# A helical minibinder against a DMP19 domain protein

The target is a DNA mimic protein DMP19 C-terminal domain-containing protein from an Armatimonadota bacterium, and the sequence used may be just one domain of it.

Target sequence: MSGDDGKVVFNTGEIYERGLSDPTSLSSDERLLYLVQEIEVYSMMEGWHGFFRSPVRMPYYNEMKTGLEMINANASLAVLTAYEREVTGLGFAMTSDGIDDMVSSDVFGDLDPPCDYTDDWSRHSDEIWELVRGYLAKKDIILRLHFSANA

Starting binder, 72 residues: SKEAKKLLAEVEKAYNESKNDPELMVKLYEEIDKKVVELFKKDPSLSGKMLRLYAAYTFLEAMAKRAMAALQ

The site lies mostly on target helices, where hydrophobic V41, M44, M45 and W129 sit among acidic E17, E40, E46, D126 and E130. A target segment from L143 to S148 completes it. The binder lays its third helix across the site, while its first helix meets the methionines and its second meets target F147.

All structures and binding outcomes here are computed predictions, with no measurements behind them. Each step mutates the baseline, the best design so far, and only improvements are carried forward. Mutations always refer to the binder.

## Step 1: V37I and L46Q

Binder V37, in helix 2, rests against target F147, and binder L46, in the following loop, lies against target R133 and L145. Together, V37I and L46Q probably improve binding greatly, and both enter the baseline.

The isoleucine keeps the aromatic contact. The glutamine stays against R133 and adds a hydrogen bond to the backbone of target L143. An amide may secure this edge as leucine cannot, though neither mutation is tested alone.

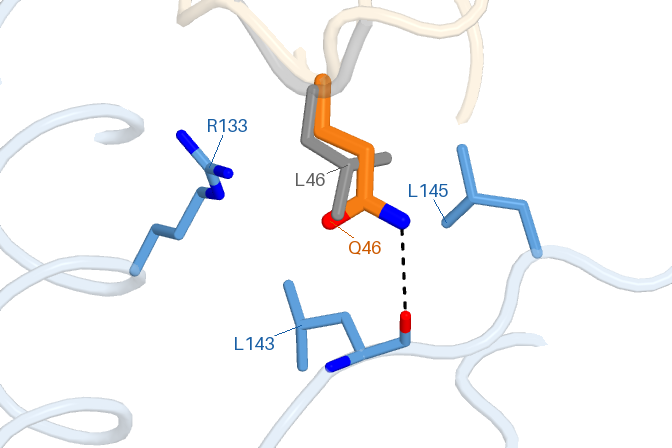
L46Q beside target R133, L143 and L145, with the old side chain gray, the new one orange and the target residues blue. Each close-up shows one of several predicted models, with close polar atoms joined by dashes; some don't hold up in repeat predictions, and the text doesn't count them.

## Step 2: S47D

Binder S47, in the loop before helix 3, only grazes target E130. Introduce S47D and the prediction is a decline in binding.

The aspartate makes marginal contact with target E130 and R133. Charge repulsion may contribute, but such faint contacts explain little.

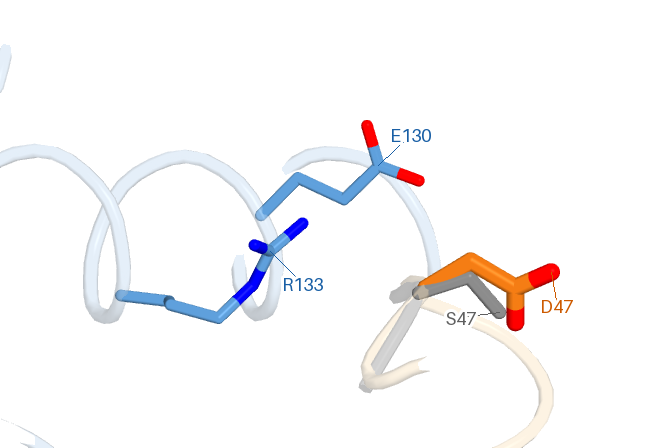
S47D with target E130 and R133.

## Step 3: A56V

Binder A56, in helix 3, is just within reach of target V41, M44 and M45. In predicted binding, A56V is a step backward from the baseline.

Valine makes firmer contact with M45, to no benefit. Its branched side chain may crowd the interface or suit the helix less well than alanine.

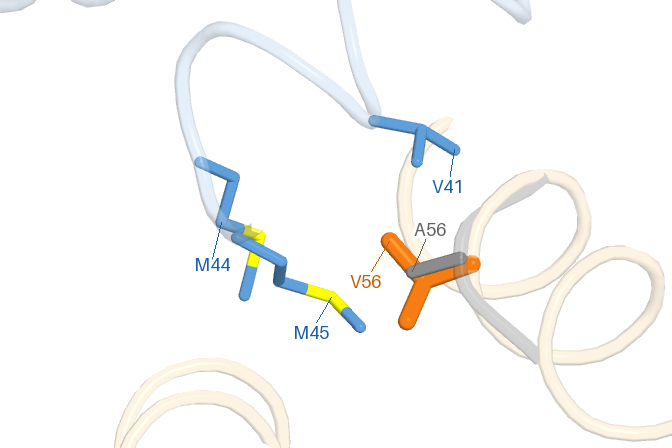
A56V with target V41, M44 and M45.

## Step 4: L51F

Binder L51, in helix 3, nestles among target W129, R133, L143 and L145. L51F probably impairs binding severely.

The ring keeps only W129 of these partners and meets target V36 and Q37 instead. Nearby hydrogen bonds to target L143 and E130 disappear, as does a salt bridge to D126, suggesting that the extra bulk displaces its neighbors.

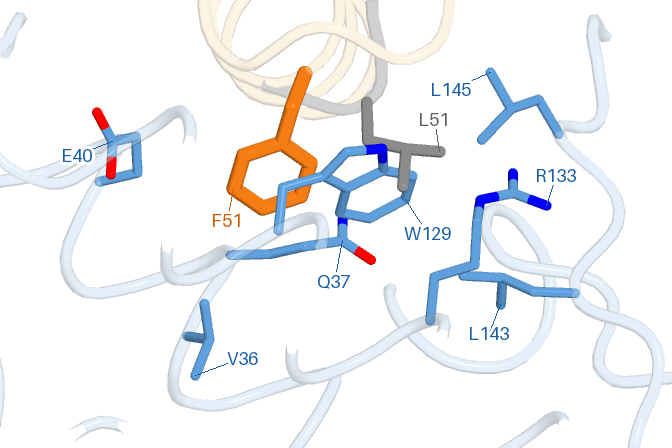
L51F among target V36, Q37, W129, R133, L143 and L145.

## Step 5: L8S

Binder L8, in helix 1, leans on target M44. Introduce L8S and modelled binding weakens.

Serine has no lasting contact with the target. It is probably too short and polar to cover the methionine as leucine does.

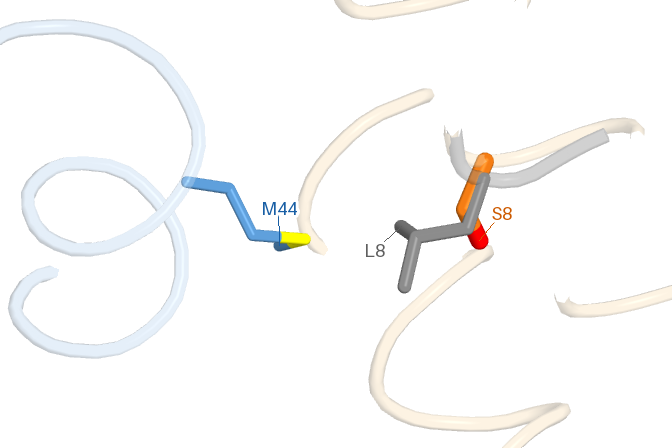
L8S with target M44.

## Step 6: Y15F and F40Y

Binder Y15, in helix 1, touches target M45 and E46 and hydrogen-bonds to the latter. Binder F40, in helix 2, covers target L145 and F147. In predicted binding, Y15F with F40Y is neither a gain nor a loss, so the baseline stands.

Binder F15 keeps its packing without the hydrogen bond, and binder Y40 retains only F147. Keeping both rings may be enough, although opposing effects could also cancel.

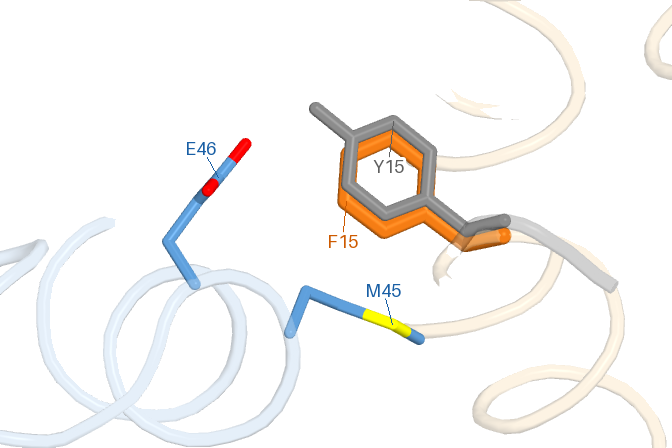
Y15F with target M45 and E46.

## Step 7: F59L

Binder F59, in helix 3, sits among target Y16, V41, Y42 and M45. F59L probably impairs binding.

Leucine loses Y42 and reaches target L20. The patch seems to need more than hydrophobicity, and a broad, flat ring may fill it better.

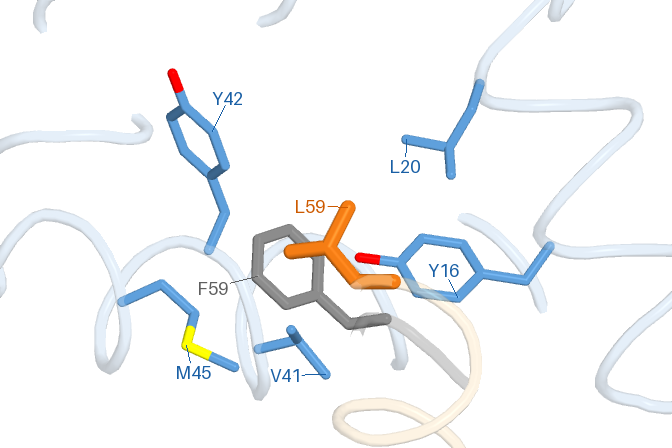
F59L among target Y16, L20, V41, Y42 and M45.

## Step 8: Y29F and D33H

In binder helix 2, Y29 brushes target S148 and D33 hydrogen-bonds to it. Introduce Y29F and D33H and there is no real shift in expected binding, so neither is kept.

The phenylalanine makes no steady contact, while the histidine bonds to the target backbone at S148 and N150 and touches A151. These contacts near the chain's end may be too mobile to add much.

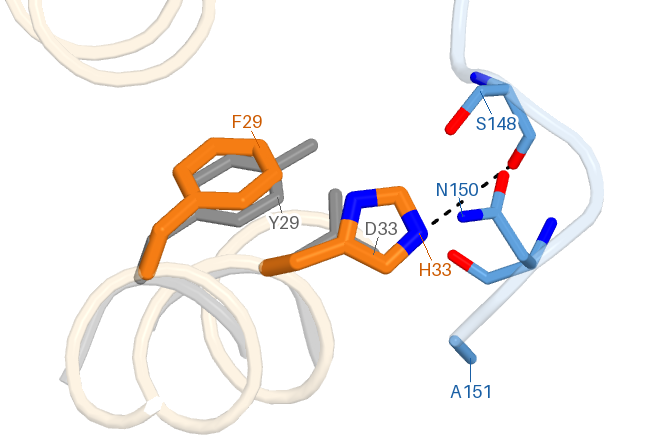
D33H and Y29F with target S148, N150 and A151.

## Step 9: A55V

Binder A55, in helix 3, fits against target Q37 and W129, with a hydrogen bond from its backbone to Q37. In computed binding, A55V falls far behind the baseline.

Valine adds contact with target M44, but the hydrogen bonds to Q37 from both this position and binder T58 vanish. The likely cause is too little room for two more methyl groups.

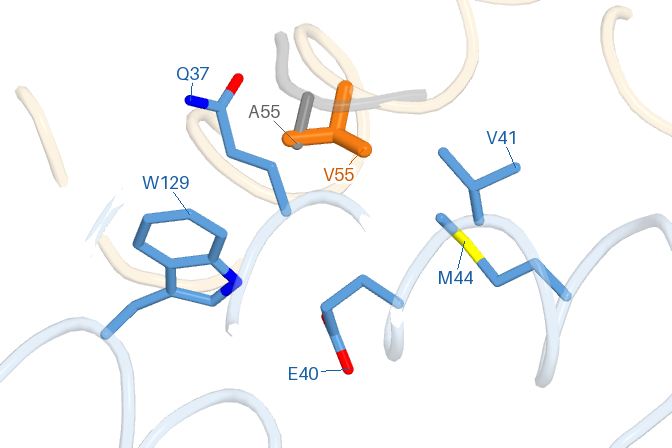
A55V with target Q37, M44 and W129.

## Step 10: R66M

Binder R66, late in helix 3, forms a salt bridge with target E17. R66M probably weakens binding greatly.

Methionine finds no stable partner, and binder E61 now lies close to target E17. Removing the positive charge appears to exchange an attraction for a repulsion.

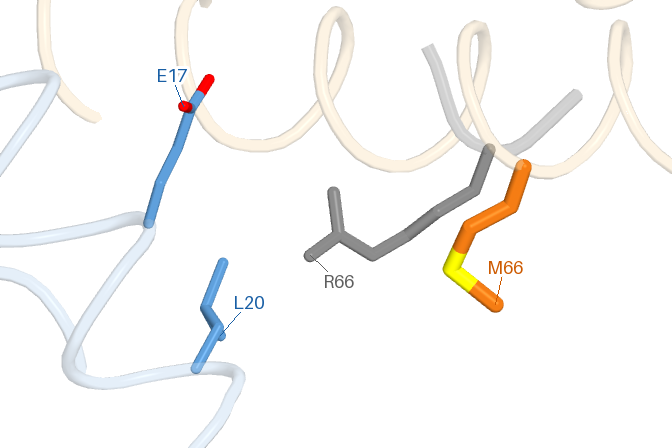
R66M with target E17 and L20.

## Step 11: F40R and R52V

Binder F40 contacts target L145 and F147. Binder R52, in helix 3, forms a salt bridge with target E40 and lies along M44, S125 and W129. Introduce F40R and R52V and predicted binding drops steeply.

The binder shifts on the target, with the new arginine keeping only F147 and the valine only an uncharged contact with E40. Losing the salt bridge is a plausible cost, but both mutations remove packing and their effects cannot be separated.

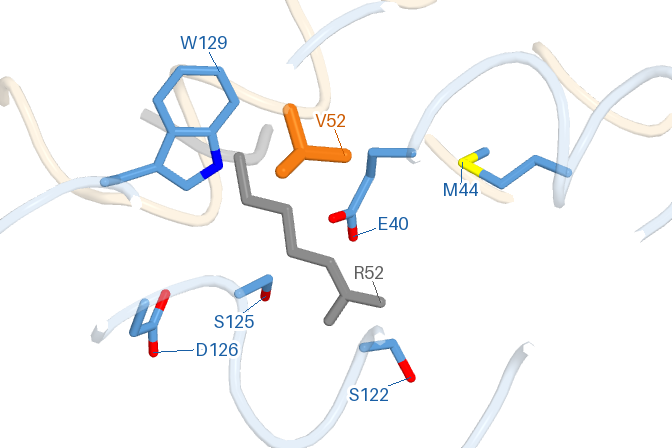
R52V with target E40, M44, S125 and W129.

## Step 12: L51V and F59M

Binder L51 occupies the patch around target W129 and L143, and binder F59 the one around target Y16 and M45. In expected binding, L51V with F59M is a large step backward.

Valine trades target R133 and L143 for T12 and Q37, while methionine trades M45 for L20. Both remain hydrophobic, which suggests a poorer match in shape at one or both positions.

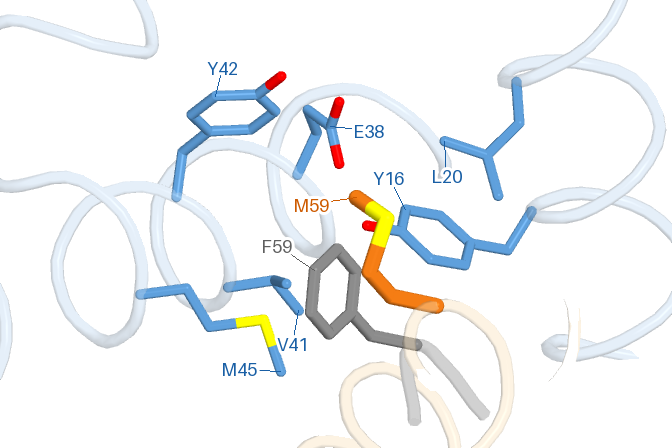
F59M among target Y16, L20, V41, Y42 and M45.

## Step 13: S47G

Binder S47 has only its glancing contact with target E130. S47G probably impairs binding by a wide margin.

Glycine grazes the same residue, so local contacts do not explain the result, although binder T58 loses its bond to target Q37. Since aspartate also fares poorly, serine may help set the loop's shape.

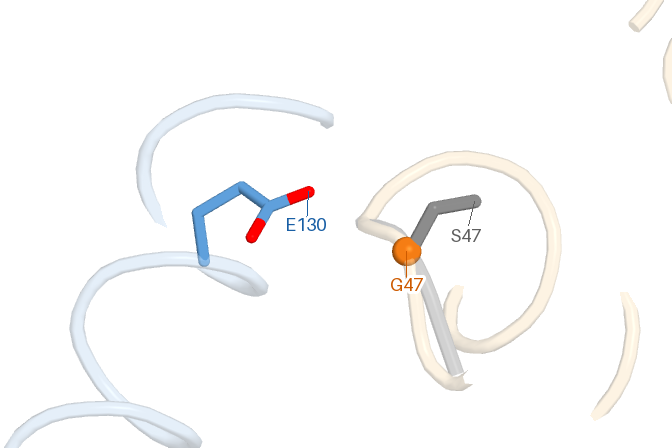
S47G with target E130.

## Step 14: E12K

Binder E12, in helix 1, lies across target M44 and M45. Introduce E12K and predicted binding improves, making this the new baseline.

Lysine touches the same methionines, and binder R66 gains contact with target L20. The lysine forms no salt bridge, so the benefit may come from longer-range attraction to an acidic site.

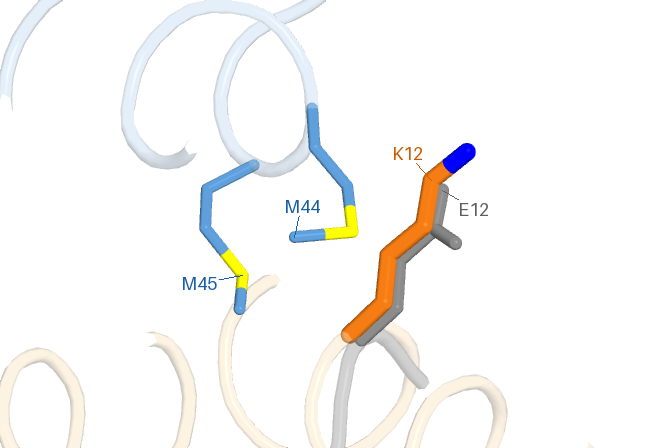
E12K with target M44 and M45.

## Step 15: F40V and R66S

Binder F40 rests on target L145 and F147, while binder R66 pairs with target E17 and touches L20. In modelled binding, F40V with R66S is far below the baseline.

Neither shorter side chain holds on to the target, and binder V36 and I37 lose target F147. The pair apparently loosens two separate anchors, in unknown proportions.

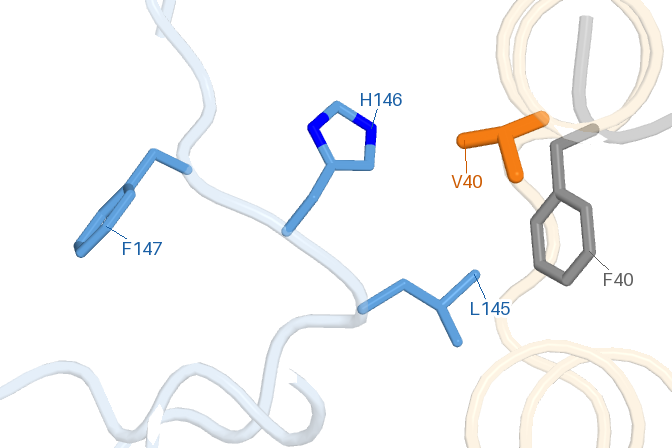
F40V with target L145, H146 and F147.

## Step 16: L51M

Binder L51 touches target W129, R133, L143 and L145. L51M probably causes a large loss of binding.

Methionine keeps W129 and L145 but misses the other two. Because it is close to leucine in size, the result suggests that leucine's particular branched shape matters.

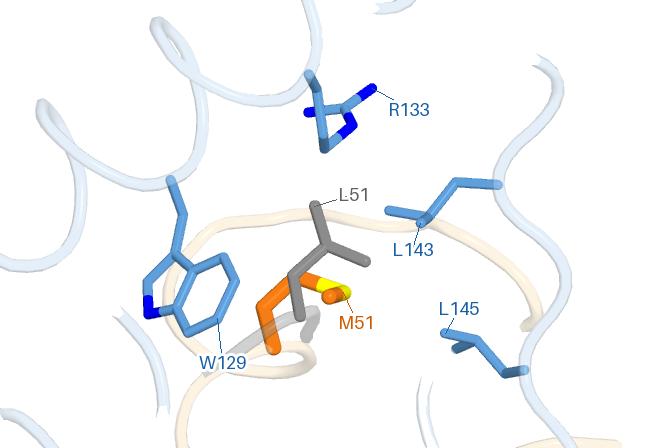
L51M among target W129, R133, L143 and L145.

## Step 17: Y15F and I37E

Binder Y15 lies against target M45 and bonds to E46, and binder I37 meets target F147. Introduce Y15F and I37E and the expected result is weaker binding.

Both replacements keep their packing partners, but the hydroxyl's hydrogen bond goes, along with a salt bridge from binder K19 to target E46. A carboxylate against a nonpolar ring is a likely liability. Y15F is tolerated in step 6, though that different background cannot settle which mutation is responsible here.

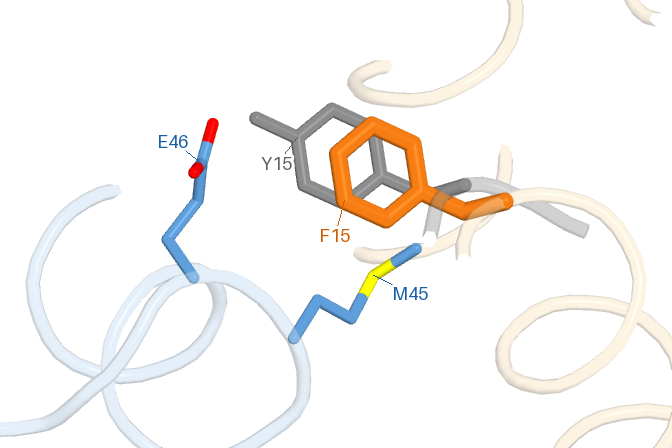
Y15F beside target M45 and E46.

## Step 18: K12A and T58L

Binder K12 spans target M44 and M45. Binder T58, in helix 3, touches target G13 and hydrogen-bonds to Q37. In predicted binding, K12A with T58L is a setback.

Alanine retains only M45, and leucine gains target Y16 but cannot make the hydrogen bond. The lost charge, the lost hydroxyl or both could account for the decline.

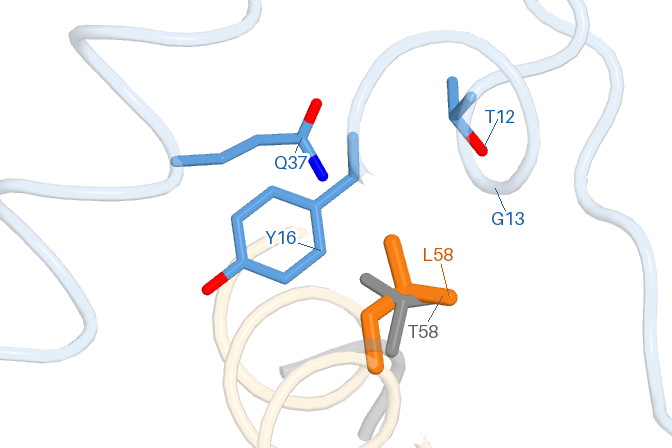
T58L with target T12, G13, Y16 and Q37.

## Step 19: F40W

Binder F40 bridges target L145 and F147. F40W probably impairs binding.

Tryptophan keeps only F147. Tyrosine does the same in step 6 without a net penalty, so the larger ring may be disturbing its surroundings: binder L51 also loses target L145.

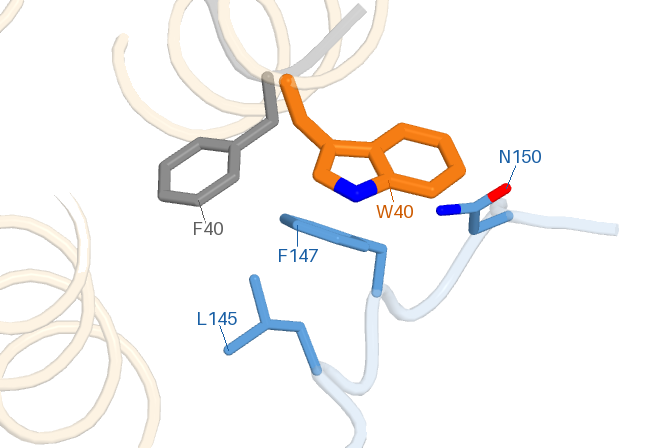
F40W with target L145, F147 and N150.

## The resulting design

The best design carries V37I, L46Q and E12K. It is predicted to bind far better than the starting binder, and its interface is modelled with confidence.

Final sequence: SKEAKKLLAEVKKAYNESKNDPELMVKLYEEIDKKVIELFKKDPSQSGKMLRLYAAYTFLEAMAKRAMAALQ

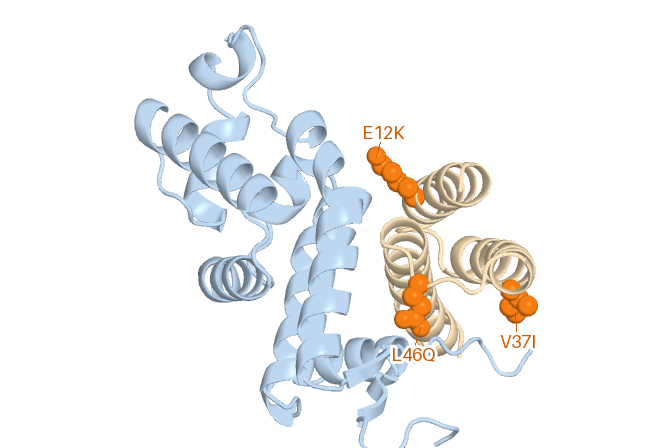
The whole final complex, with the target pale blue, the binder pale orange and the side chains that differ from the start as orange spheres.

## What the target wants from a binder

The predictions favor a closely fitted third helix. On the binder, that means leucine at 51 against target W129 and L143, phenylalanine at 59 against target Y16 and Y42, and small alanines at 55 and 56. Binder Y54 and T58 add hydrogen bonds to the target's H146 backbone and Q37, respectively, though neither is tested alone.

They also favor positive charge facing this acidic site. Binder R66, opposite target E17, has the clearest support, and lysine outperforms glutamate at binder position 12. In the final model, binder K19, K49, R52 and K65 pair with target E46, D126, E40 and E17, respectively.

On the flanks, the preferred binder covers target M44 with L8 and target F147 with I37 and F40. Its loop has Q46 to reach the target backbone and keeps serine at 47, despite that residue's scant contact.

The predictions argue against enlarging the binder's two alanines or F40, reshaping L51 or F59, replacing S47, shortening L8 to a polar residue, or removing the charge at 66. At this site they favor a match in shape and charge over added hydrophobic bulk.